# An antibody interface on a helical TPR protein

A helical surface offers a binder mostly side chains, because its backbone groups are largely occupied in hydrogen bonds with one another. On this TPR repeat-containing protein from Desulfatibacillum aliphaticivorans, those side chains mix nonpolar, amide and charged groups. An antibody Fv must cover the nonpolar ones without leaving the polar ones buried and unpaired.

Target sequence: MLGKFDQAEPLYKRAMQITEKTYGRNNPNTANVLFNTGLLCYSRKEYKKAVELVAEATDIMEKTLGADHPETIRYKDNLKNLRKMMD

Starting Fv: VH: QVQLVQSGAEVKKPGASVKVSCKASGYIFPGEAISWVRQAPGQGIEWMGWIILQNGLTNYAQKVQGRVTMTTDRSTSTAYMDLRSLRSDDTAVYYCARTYIGGDSEEASEKAFDVWGQGTTVTVSS VL: DVVMTQSPLSLPVTLGQPASISCRSSQSLDDPPDPVDLNWFQQRPGQSPRRLIYKVSSRSSGVPDRFSGSGSGTDFTLKISRVEAEDVGFYYCMQYSVVPTTFGGGTKVEIK

The predicted pose of the binder on its target:
Amino acid sequence: MLGKFDQAEPLYKRAMQITEKTYGRNNPNTANVLFNTGLLCYSRKEYKKAVELVAEATDIMEKTLGADHPETIRYKDNLKNLRKMMD
Amino acid sequence: QVQLVQSGAEVKKPGASVKVSCKASGYIFPGEAISWVRQAPGQGIEWMGWIILQNGLTNYAQKVQGRVTMTTDRSTSTAYMDLRSLRSDDTAVYYCARTYIGGDSEEASEKAFDVWGQGTTVTVSS
Amino acid sequence: DVVMTQSPLSLPVTLGQPASISCRSSQSLDDPPDPVDLNWFQQRPGQSPRRLIYKVSSRSSGVPDRFSGSGSGTDFTLKISRVEAEDVGFYYCMQYSVVPTTFGGGTKVEIK
């Protein structure tokens, strides 16, 4: 188990607030918090929320590290796979 | 009953890449994942990340983020771990193990590192 | 990261005697209503790890009942009621409640 299912949202909101204050919105560390929160939502079967968070994380990675960066590519691959589950 | 069979030992030079395979036999259920860990000589066990076999979702340990790519081939039920820019301290036995990433807490507990591959020794030296 | 601290690091035992290995986490692993995600592994020389215990105290299939696990919060214990020759090797605790998954440093069990 990667974390608590019923308590996930309050914990990630606090992590996001701290990360945003420390690094700003457009930063790879902020993207990482969003990405991992999205995977947590996936594990709770909250697929729509998972897609929203991973999509936002991916956008940040493209803007900061670029589309060709290995981590940006991994985020894009995860987003693609999450979207396939919505269909 | 699931079994995990890994690819053979590798010897690499610093700066090279290595790709280790982990083939799962038996039926793979949604949410089942392969976790990768490594064990340097005489050292403990370090987690590297996981990949879900059926959908390819991944999560990597911070220490190896940027150097590792995990992929799957669903047609052969095989997971791959590709580690790039190798250094001498990447010398280790690499293991795959079954885990579960999903909403069912009982499955997550029952399948938490319950099946392990035999290990793949990767040696990085000049 | 959650640090898992095992003690002792080396445990010489006499055949037929009990053995006890401690694992302490740097933060509580309690996660109600979910099970505590704490496992124990045995690694015999030259082999891959084998899961002995999951959820603190549940024995994996095929694991002899001389192995038992207990604990909560930050303190966990693996006990072997009567050590046999085949029990030689390293023992690791592992938590997977908090990402990243972390292992204890290991305890070497050997016959004296």

All structures here are computed, and every effect on binding is a prediction, not a measurement. Numbering runs sequentially along each chain. Antibody residues carry the label VH or VL, and unlabelled residues belong to the target. Each trial mutates the best design so far, called the reference.

## The CDR loops of VH and VL

Trial 1 introduces VH Gly103Leu and VH Ser105Ala in CDR-H3. The starting Fv has no reliable placement on the target, so neither original residue has assignable contacts. With these mutations, the Fv is predicted to bind less strongly. Its placement remains uncertain, leaving the loss unexplained, and the starting design stays the reference.

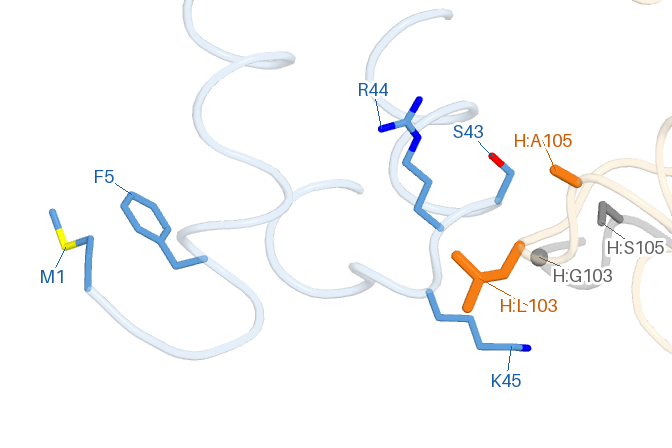
VH Gly103Leu and VH Ser105Ala with target Met1, Phe5, Ser43, Arg44 and Lys45, showing old side chains in gray, new ones in orange and target residues in blue. In every panel, a dashed line is a polar contact in that particular model; the text follows the consensus of the predictions, so the two can differ.

Trial 2 combines VH Asn55Leu in CDR-H2, VL Asp31Pro in CDR-L1 and VL Ser97Ala in CDR-L3, again without known starting contacts. The combination seems to diminish predicted affinity. No dependable binding geometry emerges to explain why, and the mutations are dropped.

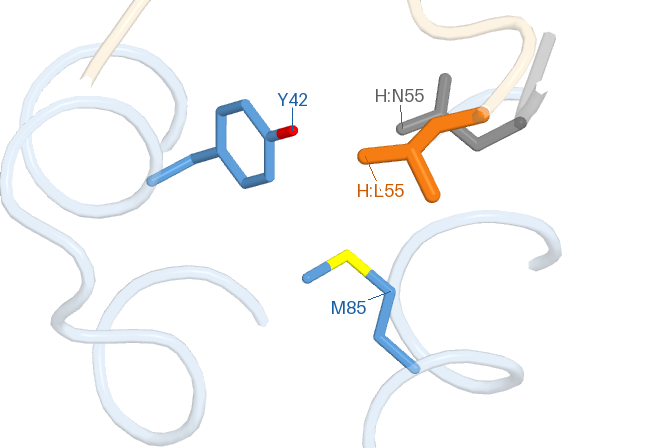
VH Asn55Leu with target Tyr42 and Met85.

Trial 3 pairs VH Thr58Asn in CDR-H2 with VL Tyr96Asn in CDR-L3, whose original contacts are likewise undefined. Predicted binding far surpasses that of the reference, and this variant replaces it. The Fv now has a defined position: VH Asn58 lies against Arg74 and hydrogen-bonds to Arg74 and Asn78, with a backbone hydrogen bond to Asn78 as well. An amide both donates and accepts hydrogen bonds, which plausibly suits this polar patch. VL Asn96 makes no lasting contact but could act indirectly, so the credit belongs to the pair.

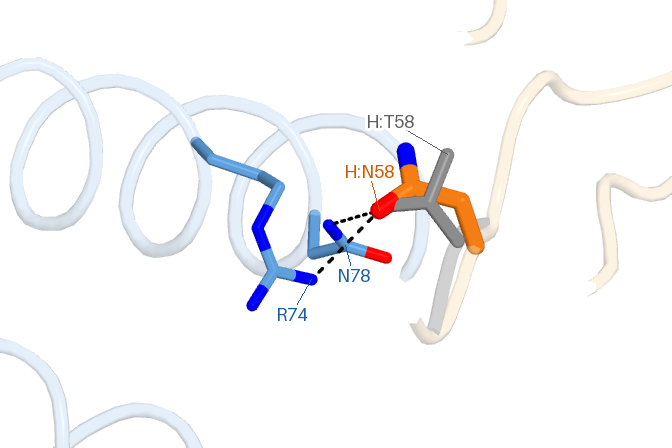
VH Thr58Asn with target Arg74 and Asn78.

Trial 4 makes VL Asp34Pro in CDR-L1, where the aspartate rests against Lys4 and forms a salt bridge with it. Taken on its own, the mutation appears roughly binding-neutral in the model. Proline has no persistent target contact, suggesting that this salt bridge contributes little. The reference is unchanged.

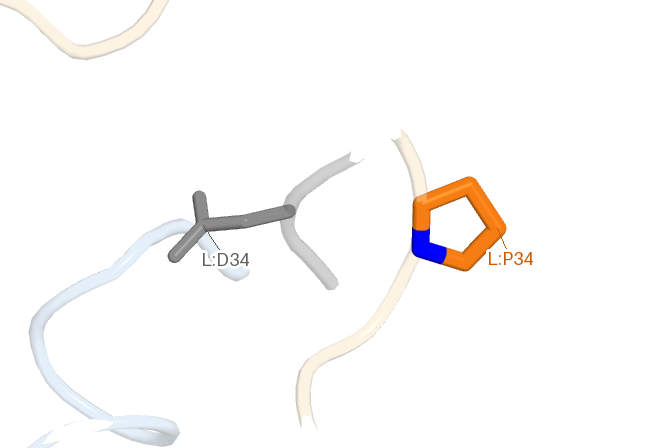
VL Asp34Pro, with the earlier binder superposed on the new pose and no target residue near enough to draw.

Trial 5 makes VH Gly103Asp, at a CDR-H3 glycine that only grazes Ser43. Relative to the reference, the variant is a poorer predicted binder and is set aside. Aspartate also just brushes Ser43, so the contacts do not explain the loss. The loop may prefer the flexibility of glycine, which would also fit the leucine variant of trial 1.

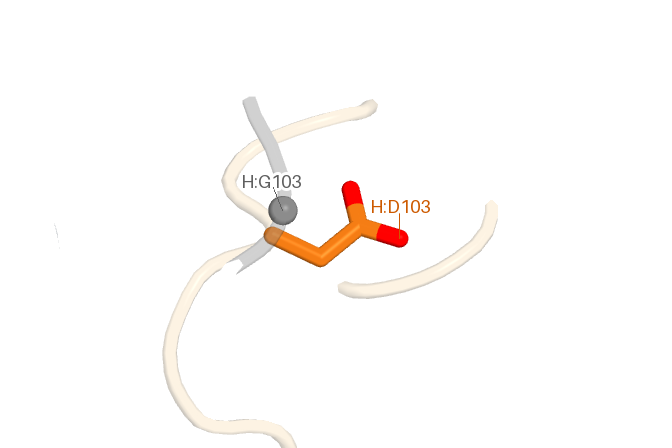
VH Gly103Asp, with no target residue near enough to draw.

## CDR-H2 and the surrounding loops

Trial 6 combines VH Phe29Ser in CDR-H1, VH Ala112Ser in CDR-H3 and VL Thr101Tyr in CDR-L3. None of the original residues holds steady contact with the target. So mutated, the Fv is expected to bind more strongly, and it becomes the reference. The replacements make no lasting contacts either, but elsewhere VH Asn59 now meets Phe35, VH Gln62 hydrogen-bonds to Asn29, and VL Val98 lies against Tyr12. The benefit probably comes from a reseating of the loops and cannot be assigned to one mutation.

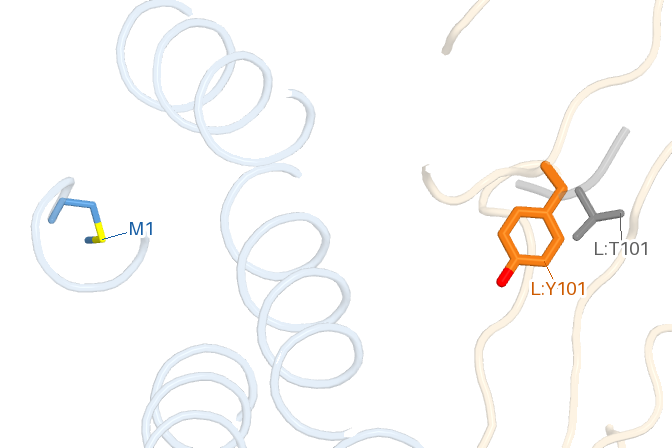
VL Thr101Tyr with target Met1.

Trial 7 introduces VH Asn55Thr, VH Asn59Lys and VL Ser97Phe. In the reference, VH Asn55 hydrogen-bonds to Tyr42, makes a backbone hydrogen bond with Asn81 and touches Met85. VH Asn59 rests on Phe35 and Leu39 while hydrogen-bonding to Asn36, and VL Ser97 skims Glu9, Leu11 and Tyr12. The mutations seem to diminish predicted affinity greatly and are dropped. The variant cannot be placed reliably. A lysine charge beside Phe35 and Leu39 is one plausible cause, although the other mutations may contribute.

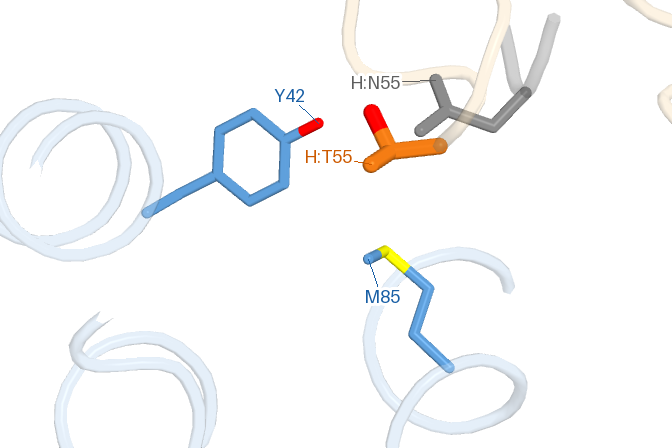
VH Asn55Thr with target Tyr42 and Met85.

Trial 8 makes VL Ser58Asn at a CDR-L2 position that does not engage the target. Computed binding resembles that of the reference, which is retained. Asparagine finds no stable partner either, the likely reason that the exchange matters little.

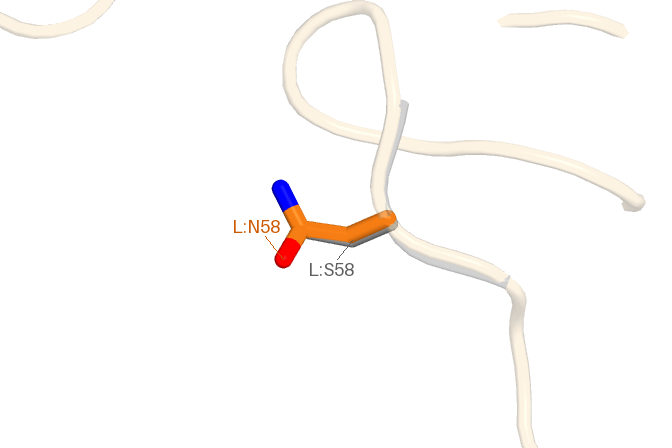
VL Ser58Asn, with no target residue near enough to draw.

Trial 9 pairs VH Asn58Thr with VL Tyr101Ser. The asparagine bonds to Arg74 and Asn78, whereas the tyrosine has no regular target partner. Taken together, the mutations appear to disfavor modelled binding strongly and are not kept. VH Thr58 preserves hydrogen bonding to Asn78 but loses Arg74, perhaps because its shorter side chain cannot reach. The contacts gained in trial 6 also disappear, and either mutation could be responsible.

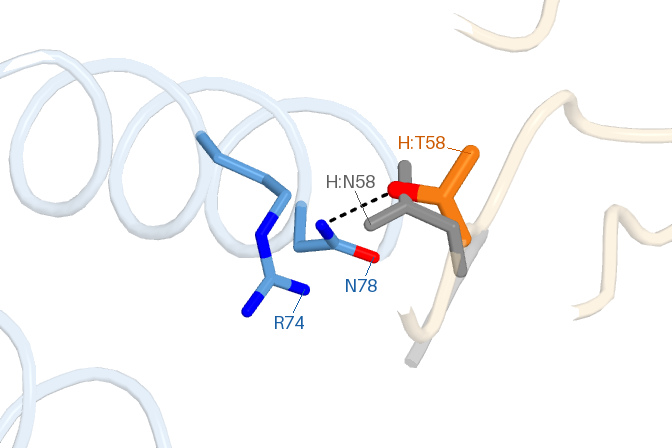
VH Asn58Thr with target Arg74 and Asn78.

Trial 10 combines VH Asn55Gln with VL Gln27Phe in CDR-L1. The asparagine contacts Tyr42, Asn81 and Met85, and the original glutamine lies against Leu11. The variant is predicted to be about as good a binder as the reference, which stays. VH Gln55 keeps Asn81 and Met85 but loses the hydrogen bond to Tyr42, while VL Phe27 rests on Arg14. Both positions may be tolerant, although opposing effects could cancel.

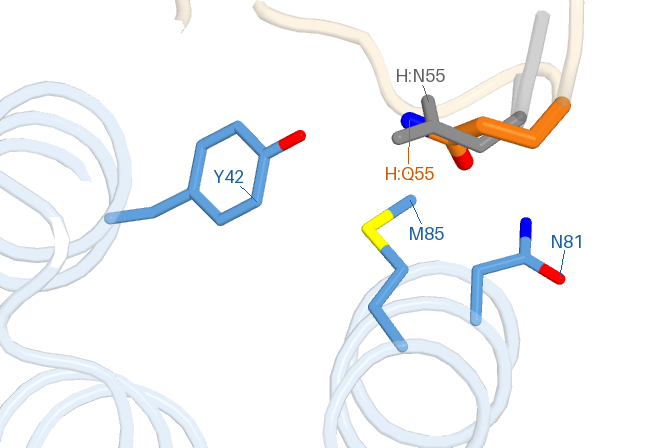
VH Asn55Gln with target Tyr42, Asn81 and Met85.

## The helical face around Tyr42

Trial 11 makes VH Leu57Arg in CDR-H2, where leucine nestles among Tyr42, Asn78, Asn81 and Leu82. With this mutation, the Fv is predicted to bind far less strongly, and the reference stands. No trustworthy placement remains. The site probably suits a compact nonpolar side chain, whereas arginine is longer and its charge is costly to remove from water.

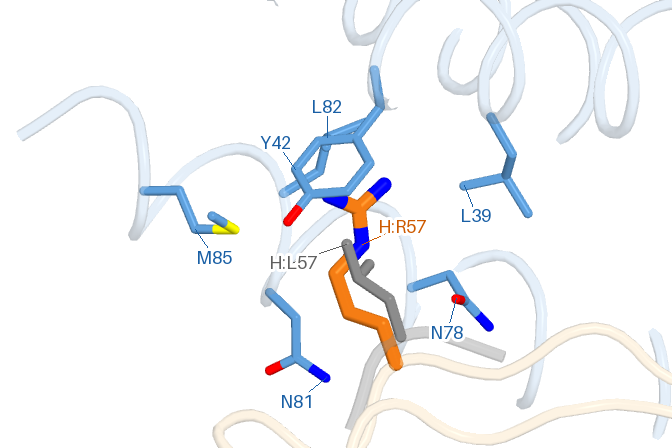
VH Leu57Arg, superposed on the reference pose, with target Leu39, Tyr42, Asn78, Asn81, Leu82 and Met85.

Trial 12 introduces VH Asn55Tyr, VH Leu57Asp and VL Asp34Leu. Both original VH residues contact Tyr42 and Asn81, and in the current reference VL Asp34 forms a salt bridge with Arg44. The set seems to diminish computed affinity sharply and is discarded. Its binding geometry is too uncertain to assign contacts. As in trial 11, a charge replaces VH Leu57, suggesting a shared cause, although the bulky tyrosine or the removed salt bridge could also matter.

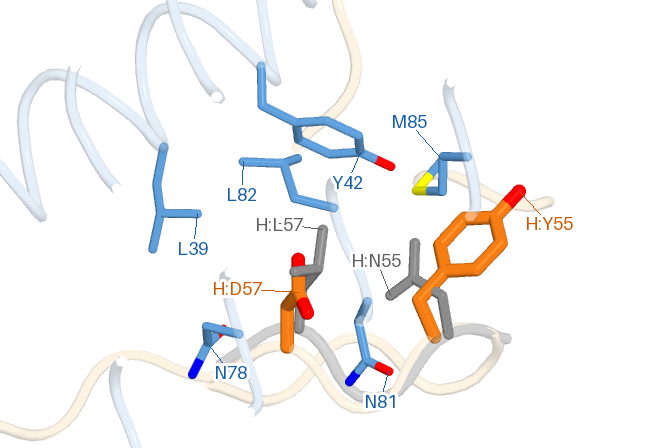
VH Leu57Asp and VH Asn55Tyr, superposed on the reference pose, with target Leu39, Tyr42, Asn78, Asn81, Leu82 and Met85.

## The Arg74 patch and CDR-H3

Trial 13 combines VH Asn58Thr, VL Asp31Glu and VL Val98Ile. VH Asn58 engages Arg74 and Asn78, VL Asp31 pairs with Arg44 while touching the like-charged Glu9, and VL Val98 covers Leu11 and Tyr12. Predicted binding trails far behind that of the reference, which is retained. The Fv shifts: threonine again keeps Asn78 without Arg74, glutamate merely grazes Gln7, and isoleucine has no lasting contact. VH Asn59 also loses Phe35, VH Gln62 loses Asn29, and VL Val99 loses its backbone hydrogen bond with Tyr12. The parallel with trial 9 points toward VH Thr58 without isolating it.

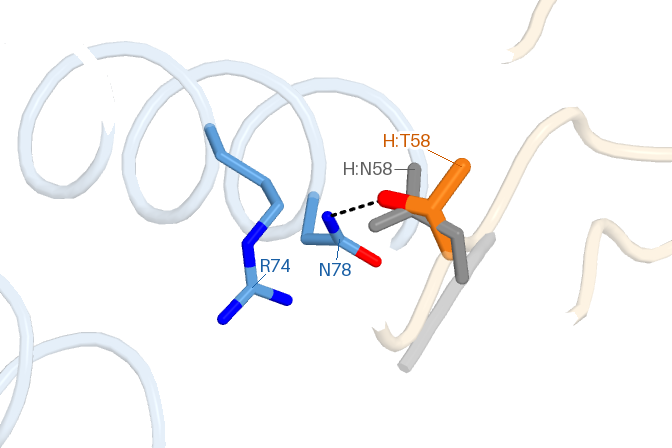
VH Asn58Thr with target Arg74 and Asn78.

Trial 14 makes VH Lys111Pro at a CDR-H3 position with no persistent target contact. Taken on its own, the mutation appears to favor predicted binding, and it is carried forward. Proline does not engage the target either, and VH Asn55 loses its hydrogen bond to Tyr42, so contacts do not explain the gain. Proline may restrict the loop to a shape suited to binding.

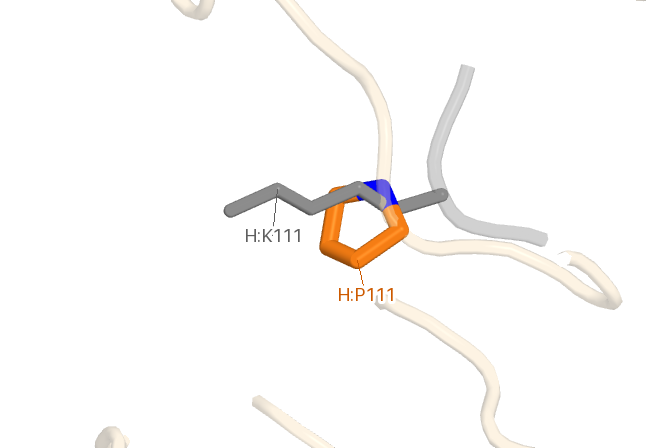
VH Lys111Pro, with no target residue near enough to draw.

Trial 15 makes VH Asn58Val, replacing the residue bonded to Arg74 and Asn78. Relative to the reference, this makes the Fv a far poorer predicted binder, and it is not kept. The variant has no reliable placement. Valine cannot form side-chain hydrogen bonds and, like threonine, branches close to the backbone. This single mutation supports the inference that the patch needs the reach and polarity of asparagine.

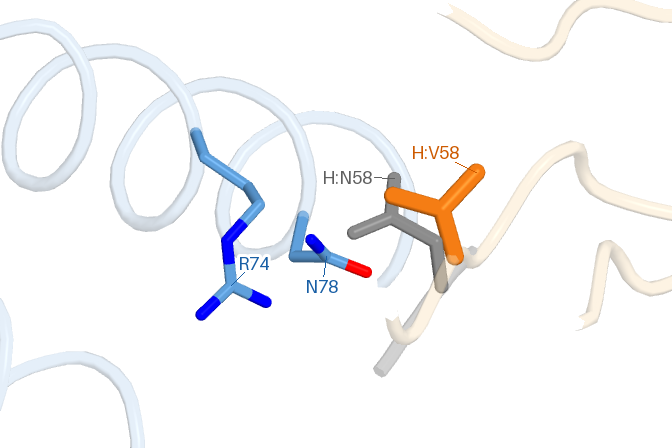
VH Asn58Val with target Arg74 and Asn78.

## The whole interface

The best design is that of trial 14. It carries VH Phe29Ser, VH Thr58Asn, VH Lys111Pro, VH Ala112Ser, VL Tyr96Asn and VL Thr101Tyr. Its interface is modelled with confidence, and its predicted binding is far better than that of the starting Fv.

Final Fv: VH: QVQLVQSGAEVKKPGASVKVSCKASGYISPGEAISWVRQAPGQGIEWMGWIILQNGLNNYAQKVQGRVTMTTDRSTSTAYMDLRSLRSDDTAVYYCARTYIGGDSEEASEPSFDVWGQGTTVTVSS VL: DVVMTQSPLSLPVTLGQPASISCRSSQSLDDPPDPVDLNWFQQRPGQSPRRLIYKVSSRSSGVPDRFSGSGSGTDFTLKISRVEAEDVGFYYCMQNSVVPYTFGGGTKVEIK

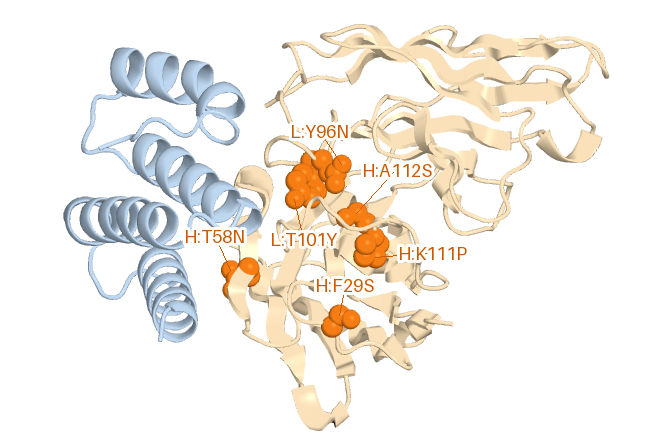
The final complex, with the target in pale blue, the binder in pale orange and side chains that differ from the start as orange spheres.

The predictions favor an interface built on CDR-H2. Nonpolar VH Leu57 sits against Tyr42 and Leu82, the amide of VH Asn58 serves Arg74 and Asn78, and neutral VH Asn59, tested only in combination, meets Phe35, Asn36 and Leu39. VH Trp50, VH Ile52 and VH Ile101, all untested, add nonpolar cover for Leu39 and Tyr42.

Around this center, the favored design keeps VH Gly103 for a backbone-to-backbone hydrogen bond with Ser43, acidic VL Asp31 and VL Asp34 beside Arg44, and compact VL Val98 on Leu11 and Tyr12. Loop residues without direct contacts, such as VH Pro111, can also improve predicted binding. The predictions argue against a charge at VH 57, valine or threonine at VH 58, and aspartate or possibly any larger residue in place of VH Gly103.